Substitutions in a minibinder against a SocA-like Panacea domain

The target was an antitoxin SocA-like Panacea domain-containing protein from candidate phyla bacteria.

Target sequence: MTRDEWLVLAIAAADEAGISPIQLQQSVFLFSLKREKDLGPDFYDFEPHNYGSAAKEAEGPFSQALYADLDALVADGLVSKSWQPGAPWSVFRPTERANDWIKDLRREAQKDALSYLEEAVAWVRQLSVYESVHKTASIRVIG

Starting binder sequence: MSEKAKRLLELIEEMEMHMSVDVDEQSPERVKFFLAMLEKKAKSLSPEDRARVEKRMEEFRKKKEKKIEEYRRR

Folding the sequences together gives this model.
């Protein structure tokens, strides 16, 4: 499976509530660490990123390539980026056009890898965005 | 300080985090809506907690005024 196939499966794991781009970065980072040997050299690399002024030492993982792939999925109409008055920031969701593709990907994916990805997304989404950045920042990332 | 006030201050930090990765979050319309939402939520706080949150909101607003100028230069 390619990295963008894993990316769309991560977005789909968040259900109808959607996932913020920061939550997505953290979830895919955790997945990459656990499945490093299975993901090959073309999977996302993560580098330290300064997420904000209040987190003076909270440099968290970030992949520009992941964000570029995310933008491409939105441009292709397979993922929606939406902002609504009840939310302070945009969230990402799969579109209806992606439904059959996602079903096929879930069938083809190794079950243990998919299960871990879904667990990582669920865990990250149980945290506040603030907590998720600080908890992943404590994991050593070779920058 | 109340738990609600702490959560509002944390929410400002989370918004700054999103702005650090996505230029669409920095738009003047999004900033205005976000500050209006915080103002509504802060009305239920004690005067002391409201003053703390409002001070941080003003710092956020001033910081984003600089970013709006940079955005318009694109």
């Amino acid at each position: 499976m390619t990295r963008d196939e894993w990316l769309v499966l991560a977005i789909a794991a968040a259900d109808e509530a959607g996932i913020s781009p920061i939550q997505l970065q953290q979830s895919v980072f955790l997945f990459s660490l656990k499945r490093e040997k299975d993901l090959g050299p073309d999977f996302y690399d993560f580098e330290p990123h300064n997420y904000g002024s209040a987190a003076k030492e909270a440099e968290g993982p970030f992949s520009q390539a992941l964000y570029a792939d995310l933008d491409a999925l939105v441009a292709d109409g397979l993922v929606s980026k939406s902002w609504q008055p009840g939310a302070p920031w945009s969230v990402f969701r799969p579109t209806e056009r992606a439904n059959d593709w996602i079903k096929d990907l879930r069938r083809e994916a190794q079950k243990d890898a998919l299960s871990y990805l879904e667990e990582a997304v669920a865990w990250v989404r149980q945290l506040s965005v603030y907590e998720s950045v600080h908890k992943t920042a404590s994991i050593r990332v070779i920058g | 300080m109340s738990e609600k006030a702490k959560r509002l201050l944390e929410l400002i930090e989370e918004m700054e985090m999103h702005m650090s990765v996505d230029v669409d979050e920095q738009s003047p319309e999004r900033v205005k809506f976000f500050l209006a939402m915080l103002e509504k939520k802060a009305k239920s706080l004690s005067p002391e907690d409201r003053a703390r949150v409002e001070k941080r909101m003003e710092e956020f607003r001033k910081k984003k005024e600089k970013k709006i100028e940079e955005y318009r230069r694109r």

Every structure and every statement about binding here comes from computation, not experiment.

The first variant changed the binder's Glu25 to Ala and Arg30 to Glu. Glu25, in the loop after the first helix, lay against the target's Trp89, while Arg30, in the second helix, lay against its Trp83. Both hydrogen-bonded to the target's Ser90. After these substitutions, the predicted affinity was much lower, and the binder could not be placed reliably. Losing the bonds to Ser90 may explain this, though the two effects could not be separated.

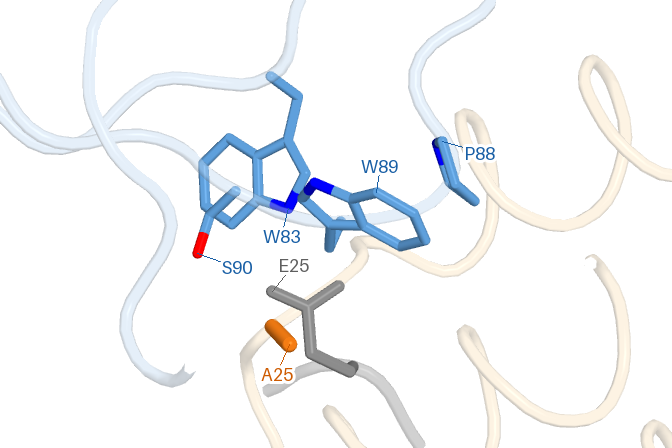
Glu25 to Ala near the target's Trp83, Trp89 and Ser90, with the old side chain gray, the new one orange and target residues blue. Dashes in these pictures mark polar contacts in a single prediction; the text counts only contacts that most of the models share.

The next variant combined Met17 to Gly and His18 to Arg in the first helix. Met17 touched the target's Tyr51, Tyr130 and Val133, and its backbone hydrogen-bonded to that of Tyr51. His18 hydrogen-bonded to the target's Ser20 amid its Pro21, Ile22, Trp89 and Val129. For this pair, the model expected binding to fall sharply. No dependable complex emerged. Glycine removes a hydrophobic side chain and destabilizes helices, while arginine brings charge into largely nonpolar surroundings, so either could have been responsible.

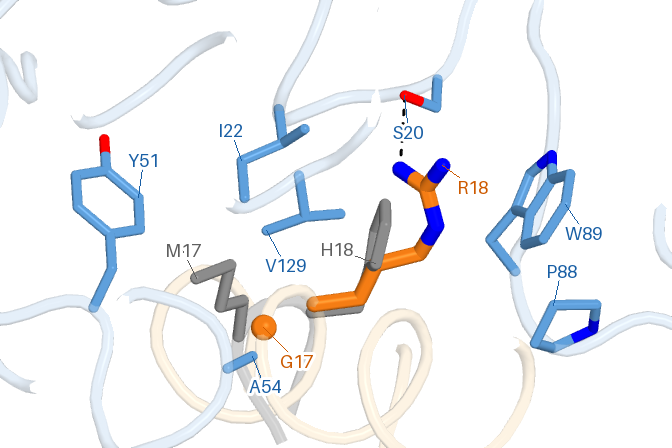
Met17 to Gly and His18 to Arg near the target's Ser20, Ile22, Tyr51, Trp89 and Val129.

Lys66 to Arg altered a residue in the binder's third helix that had no persistent contact with the target. This variant was about the same as the parent sequence in predicted binding and was not kept. Arginine also stayed clear of the target, so exchanging one positive side chain for another probably mattered little.

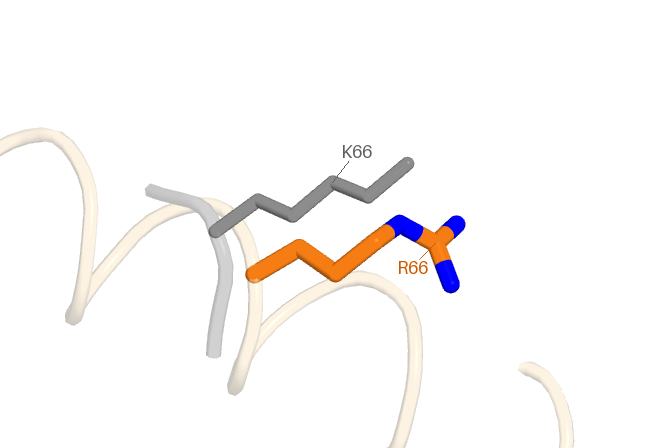
Lys66 to Arg, with no target residue near enough to be drawn.

Glu14 to Asp and Ser20 to Phe came together in the binder's first helix. Glu14 rested against the target's Trp89, Val129 and Tyr130, hydrogen-bonding to its Ser128 and to the backbone of Val129 and Tyr130. The binder's Ser20 hydrogen-bonded to the target's His49 and touched its Tyr51. I read the prediction as a loss for binding. Asp14 kept the backbone bonds but lost the Ser128 bond and the packing against Tyr130, while Phe20 met Tyr51 and Gly52 without bonding to His49. The binder's Glu10 and Glu13 also left Tyr130, and Glu10 approached the target's like-charged Glu131. Aspartate's shorter reach and the missing serine hydroxyl were both plausible causes.

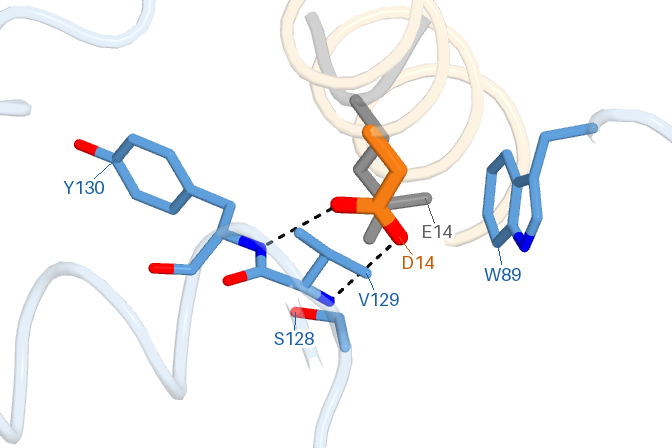
Glu14 to Asp beside the target's Trp89, Ser128, Val129 and Tyr130.

Another variant paired Glu13 to Leu with Phe34 to Tyr. Glu13, in the first helix, touched the target's Tyr130, and Phe34, in the second, rested on its Pro88. After these substitutions, the computed affinity was far lower. The binder's position became uncertain, and the original contacts did not explain why such modest changes cost so much.

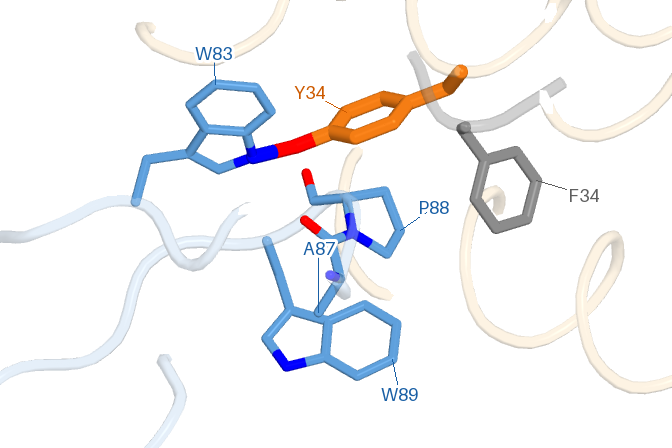
Phe34 to Tyr near the target's Trp83, Ala87, Pro88 and Trp89.

Glu25 to Leu was tried alone, replacing the loop residue that touched the target's Trp89 and bonded to both the side chain and backbone of its Ser90. The model expected binding to fall. Leu25 reached the target's Trp83 as well as Trp89, but could not hydrogen-bond to Ser90, and the binder's Glu14 lost its bonds to the target backbone. As with alanine earlier, a nonpolar side chain seemed a poor replacement for a polar anchor.

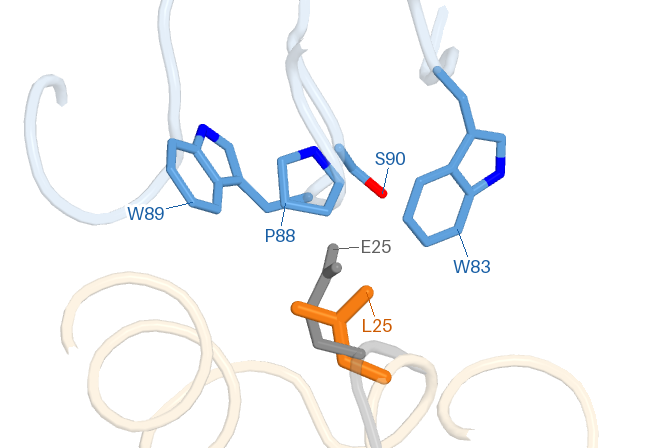
Glu25 to Leu beside the target's Trp83, Pro88, Trp89 and Ser90.

His18 to Arg was then made by itself, at the position that bonded to the target's Ser20 among Pro21, Ile22, Trp89 and Val129. This variant was predicted to be a much weaker binder than the parent sequence, with no trustworthy binding arrangement. Arginine was therefore enough to cause a large drop without Gly17. The pocket probably suited a compact ring better than a long, charged chain.

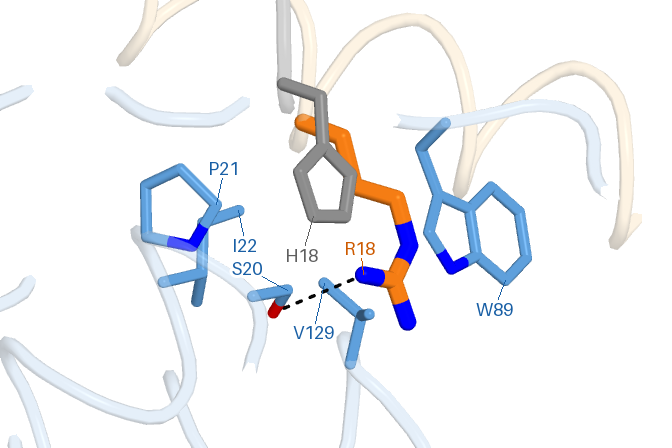
His18 to Arg among the target's Ser20, Pro21, Ile22, Trp89 and Val129.

His18 to Gln, in that same pocket, was combined with Lys67 to Leu, at a third-helix position without lasting target contact. As I see it, the prediction showed a large loss for binding. Again the model could not settle on a complex. Glutamine can hydrogen-bond but lacks histidine's flat ring, which suggested that shape mattered too, although an effect of Leu67 could not be excluded.

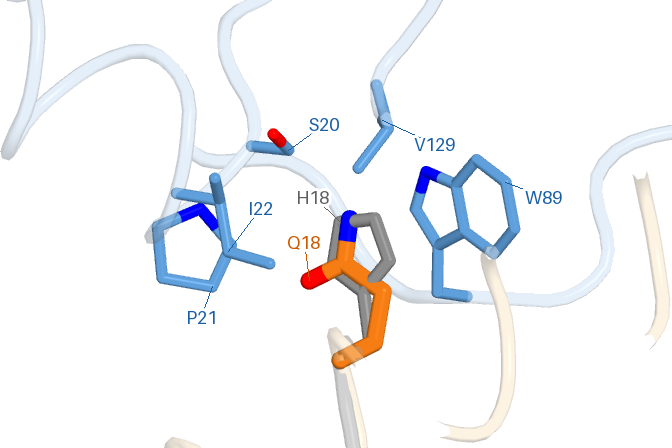
His18 to Gln among the target's Ser20, Pro21, Ile22, Trp89 and Val129.

Asp22 to Trp changed a binder loop residue that hydrogen-bonded to the target's Tyr67 and formed a salt bridge with its Lys81. After this substitution, the predicted affinity was lower. Trp22 spread across the target's Pro21, Tyr67, Leu70 and Phe92, but both polar interactions were gone. The added hydrophobic contact apparently did not repay the loss of a well-placed charge.

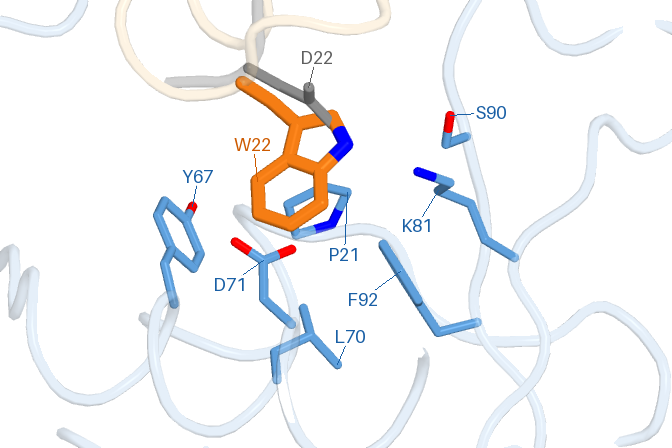
Asp22 to Trp near the target's Pro21, Tyr67, Leu70, Lys81 and Phe92.

Ser20 to Ile replaced the binder residue that bonded to the target's His49 and touched its Tyr51. For this substitution, the model expected binding to weaken. Ile20 still touched Tyr51 but lost the hydrogen bond, as phenylalanine had. Nearby, the binder's Val21 left His49 and its Asp22 left the target's Tyr67. A small hydroxyl-bearing residue probably helped seat the end of this helix.

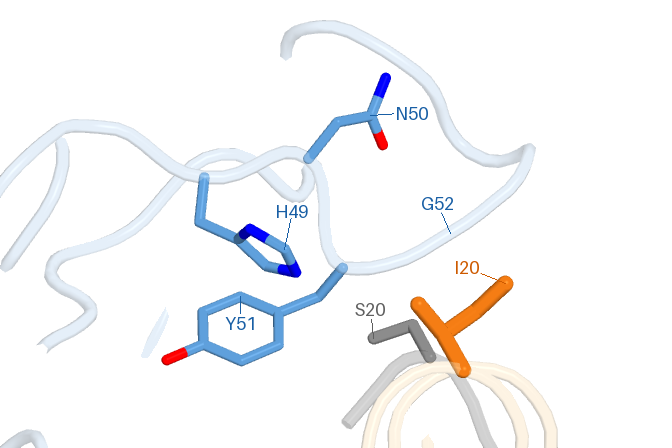
The binder's Ser20 to Ile beside the target's His49, Asn50, Tyr51 and Gly52.

Phe33 to Val changed a second-helix residue that leaned on the target's Trp83. This variant was essentially no different from the parent sequence in modelled binding and was set aside. Val33 still reached Trp83, suggesting that an aromatic ring was unnecessary there.

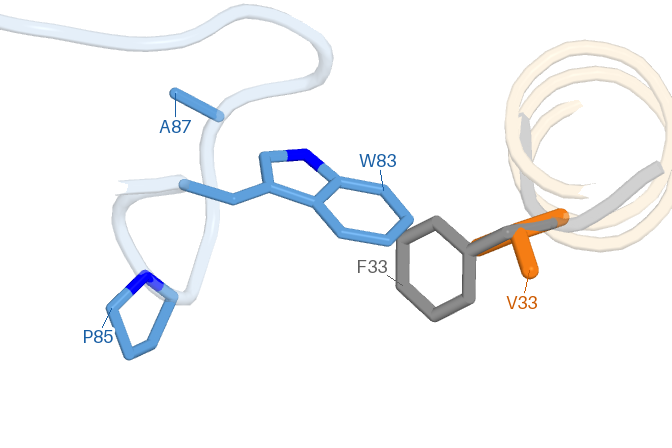
Phe33 to Val near the target's Trp83, Pro85 and Ala87.

Glu14 to Val was paired with Val21 to Tyr. Glu14 hydrogen-bonded to the target's stretch from Ser128 to Tyr130, while Val21, at the end of the first helix, sat against its His49, Tyr51 and Phe62. I take the prediction as a severe loss for binding. It gave no credible placement of the binder. Valine could not supply glutamate's hydrogen bonds, and tyrosine may have crowded its site, but neither was tested alone.

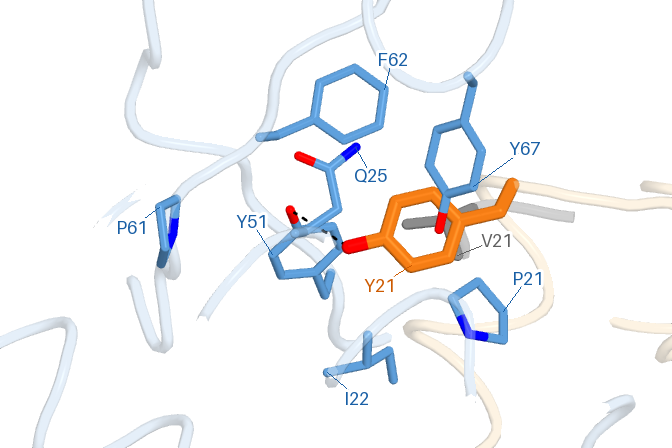
Val21 to Tyr near the target's Pro21, Ile22, Tyr51, Phe62 and Tyr67.

Val21 to Ile was made singly, at the position facing the target's His49, Tyr51 and Phe62. After this substitution, the predicted affinity was higher, and the variant became the parent sequence. Ile21 kept those contacts and also reached the target's Pro21, Ile22 and Tyr67. Its extra carbon probably filled spare room in a hydrophobic pocket, without the bulk of tyrosine.

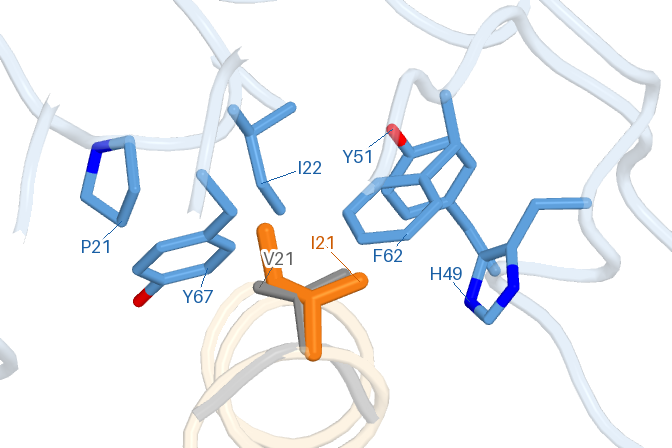
Val21 to Ile among the target's Pro21, Ile22, His49, Tyr51, Phe62 and Tyr67.

With Ile21 in place, the next variant added Glu14 to Gln and Met37 to Phe. Glu14 still bonded to the backbone of the target's Val129 and Tyr130, while Met37, in the second helix, only grazed its Gly86. The model expected binding to fall steeply. Phe37 met the target's Pro88, but Gln14 kept only the Val129 bond. The binder's Glu10, Glu13 and Gln14 all lacked contact with Tyr130, and Ile21 left the target's Tyr67, suggesting that the first helix sat less snugly.

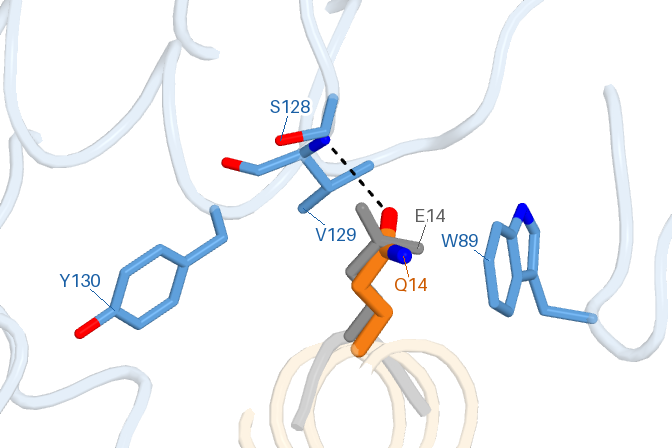
Glu14 to Gln beside the target's Trp89, Ser128, Val129 and Tyr130.

Glu10 to Ile and His18 to Tyr followed, both in the first helix. Glu10 touched the target's Tyr130, and His18 occupied the pocket beside the target's Ser20. This variant was predicted to bind far more weakly than the parent sequence. Ile10 kept the Tyr130 contact, whereas Tyr18 retained Pro21, Ile22 and Trp89 but lost Val129 and the Ser20 hydrogen bond. The larger ring was the likelier cause, given the earlier results at position 18, though it was not isolated.

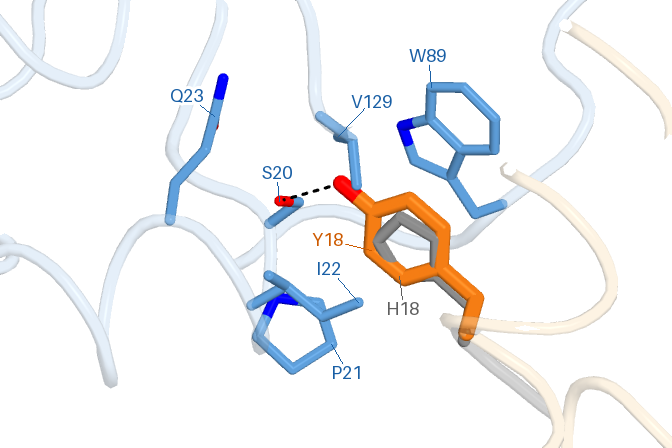
His18 to Tyr among the target's Ser20, Pro21, Ile22, Trp89 and Val129.

Glu14 to Gln was then tried alone, changing the carboxylate that bonded to the backbone of the target's Val129 and Tyr130. To my reading, this was a predicted loss for binding. Gln14 kept its packing but again lacked the Tyr130 bond, and the binder's Glu10 slipped off that residue. A carboxylate accepts hydrogen bonds through both oxygens, which an amide cannot match. Together with the aspartate and valine variants, this suggested that both charge and length mattered. The milder drop also implied that Phe37 had added to the earlier loss.

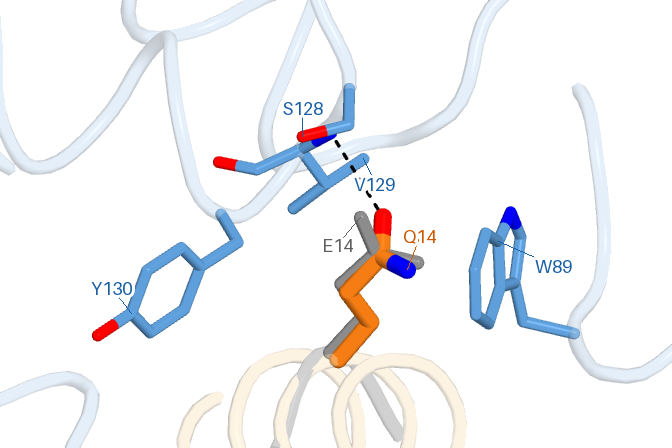
Glu14 to Gln near the target's Trp89 and its stretch from Ser128 to Tyr130.

Glu10 to Gln was combined with Phe33 to Ser. Glu10 lay against the target's Tyr130, and Phe33 in this parent sequence touched its Trp83 and Pro85. After these substitutions, the computed affinity was higher, and both were kept. Gln10 still touched Tyr130 and Ser33 still touched Trp83, while the Pro85 contact and Glu13's contact with Tyr130 disappeared. These contacts did not explain the gain. Removing a negative charge near the target's Glu131 may have helped, but neither substitution could be credited alone.

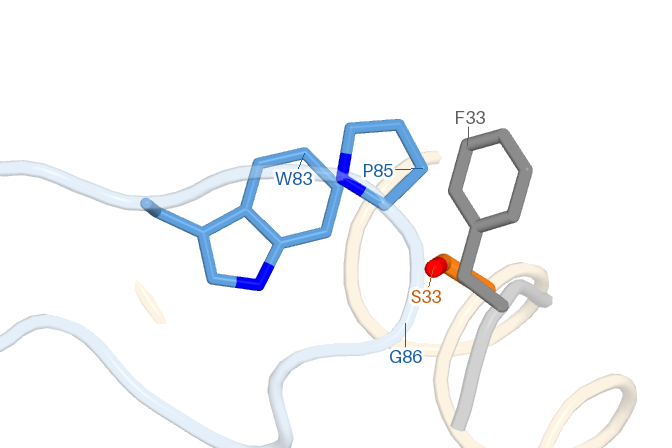
Phe33 to Ser near the target's Trp83, Pro85 and Gly86.

This last variant was the best overall, carrying Glu10 to Gln, Val21 to Ile and Phe33 to Ser. It was predicted to bind far better than the starting design, with a confidently modelled interface.

Final binder sequence: MSEKAKRLLQLIEEMEMHMSIDVDEQSPERVKSFLAMLEKKAKSLSPEDRARVEKRMEEFRKKKEKKIEEYRRR

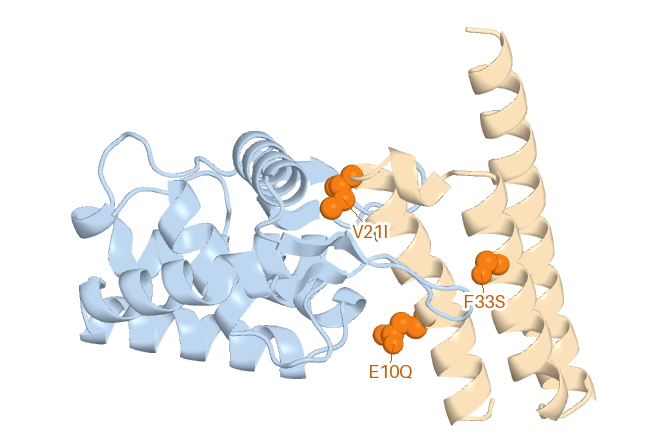
The final complex, with the target pale blue, the binder pale orange and side chains that differ from the start as orange spheres.

For this target, the predictions favored a binder whose first helix and following loop combined close packing with specific polar bonds. They favored glutamate at position 14 for the target's Val129 and Tyr130 backbone, histidine at 18 for the pocket by the target's Ser20, and isoleucine at 21 for the pocket lined by its Tyr51 and Phe62. The binder's Ser20, Asp22 and Glu25 were best left bonded to the target's His49, Tyr67 and Lys81, and Ser90, respectively. The binder's Met17, Arg30 and Phe34 also stayed at the interface, though none was tested alone, while position 33 accepted smaller residues and position 10 accepted neutral glutamine. The predictions argued against replacing His18, shortening or neutralizing Glu14, and trading polar anchors for hydrophobic side chains, even ones that touched more of the target.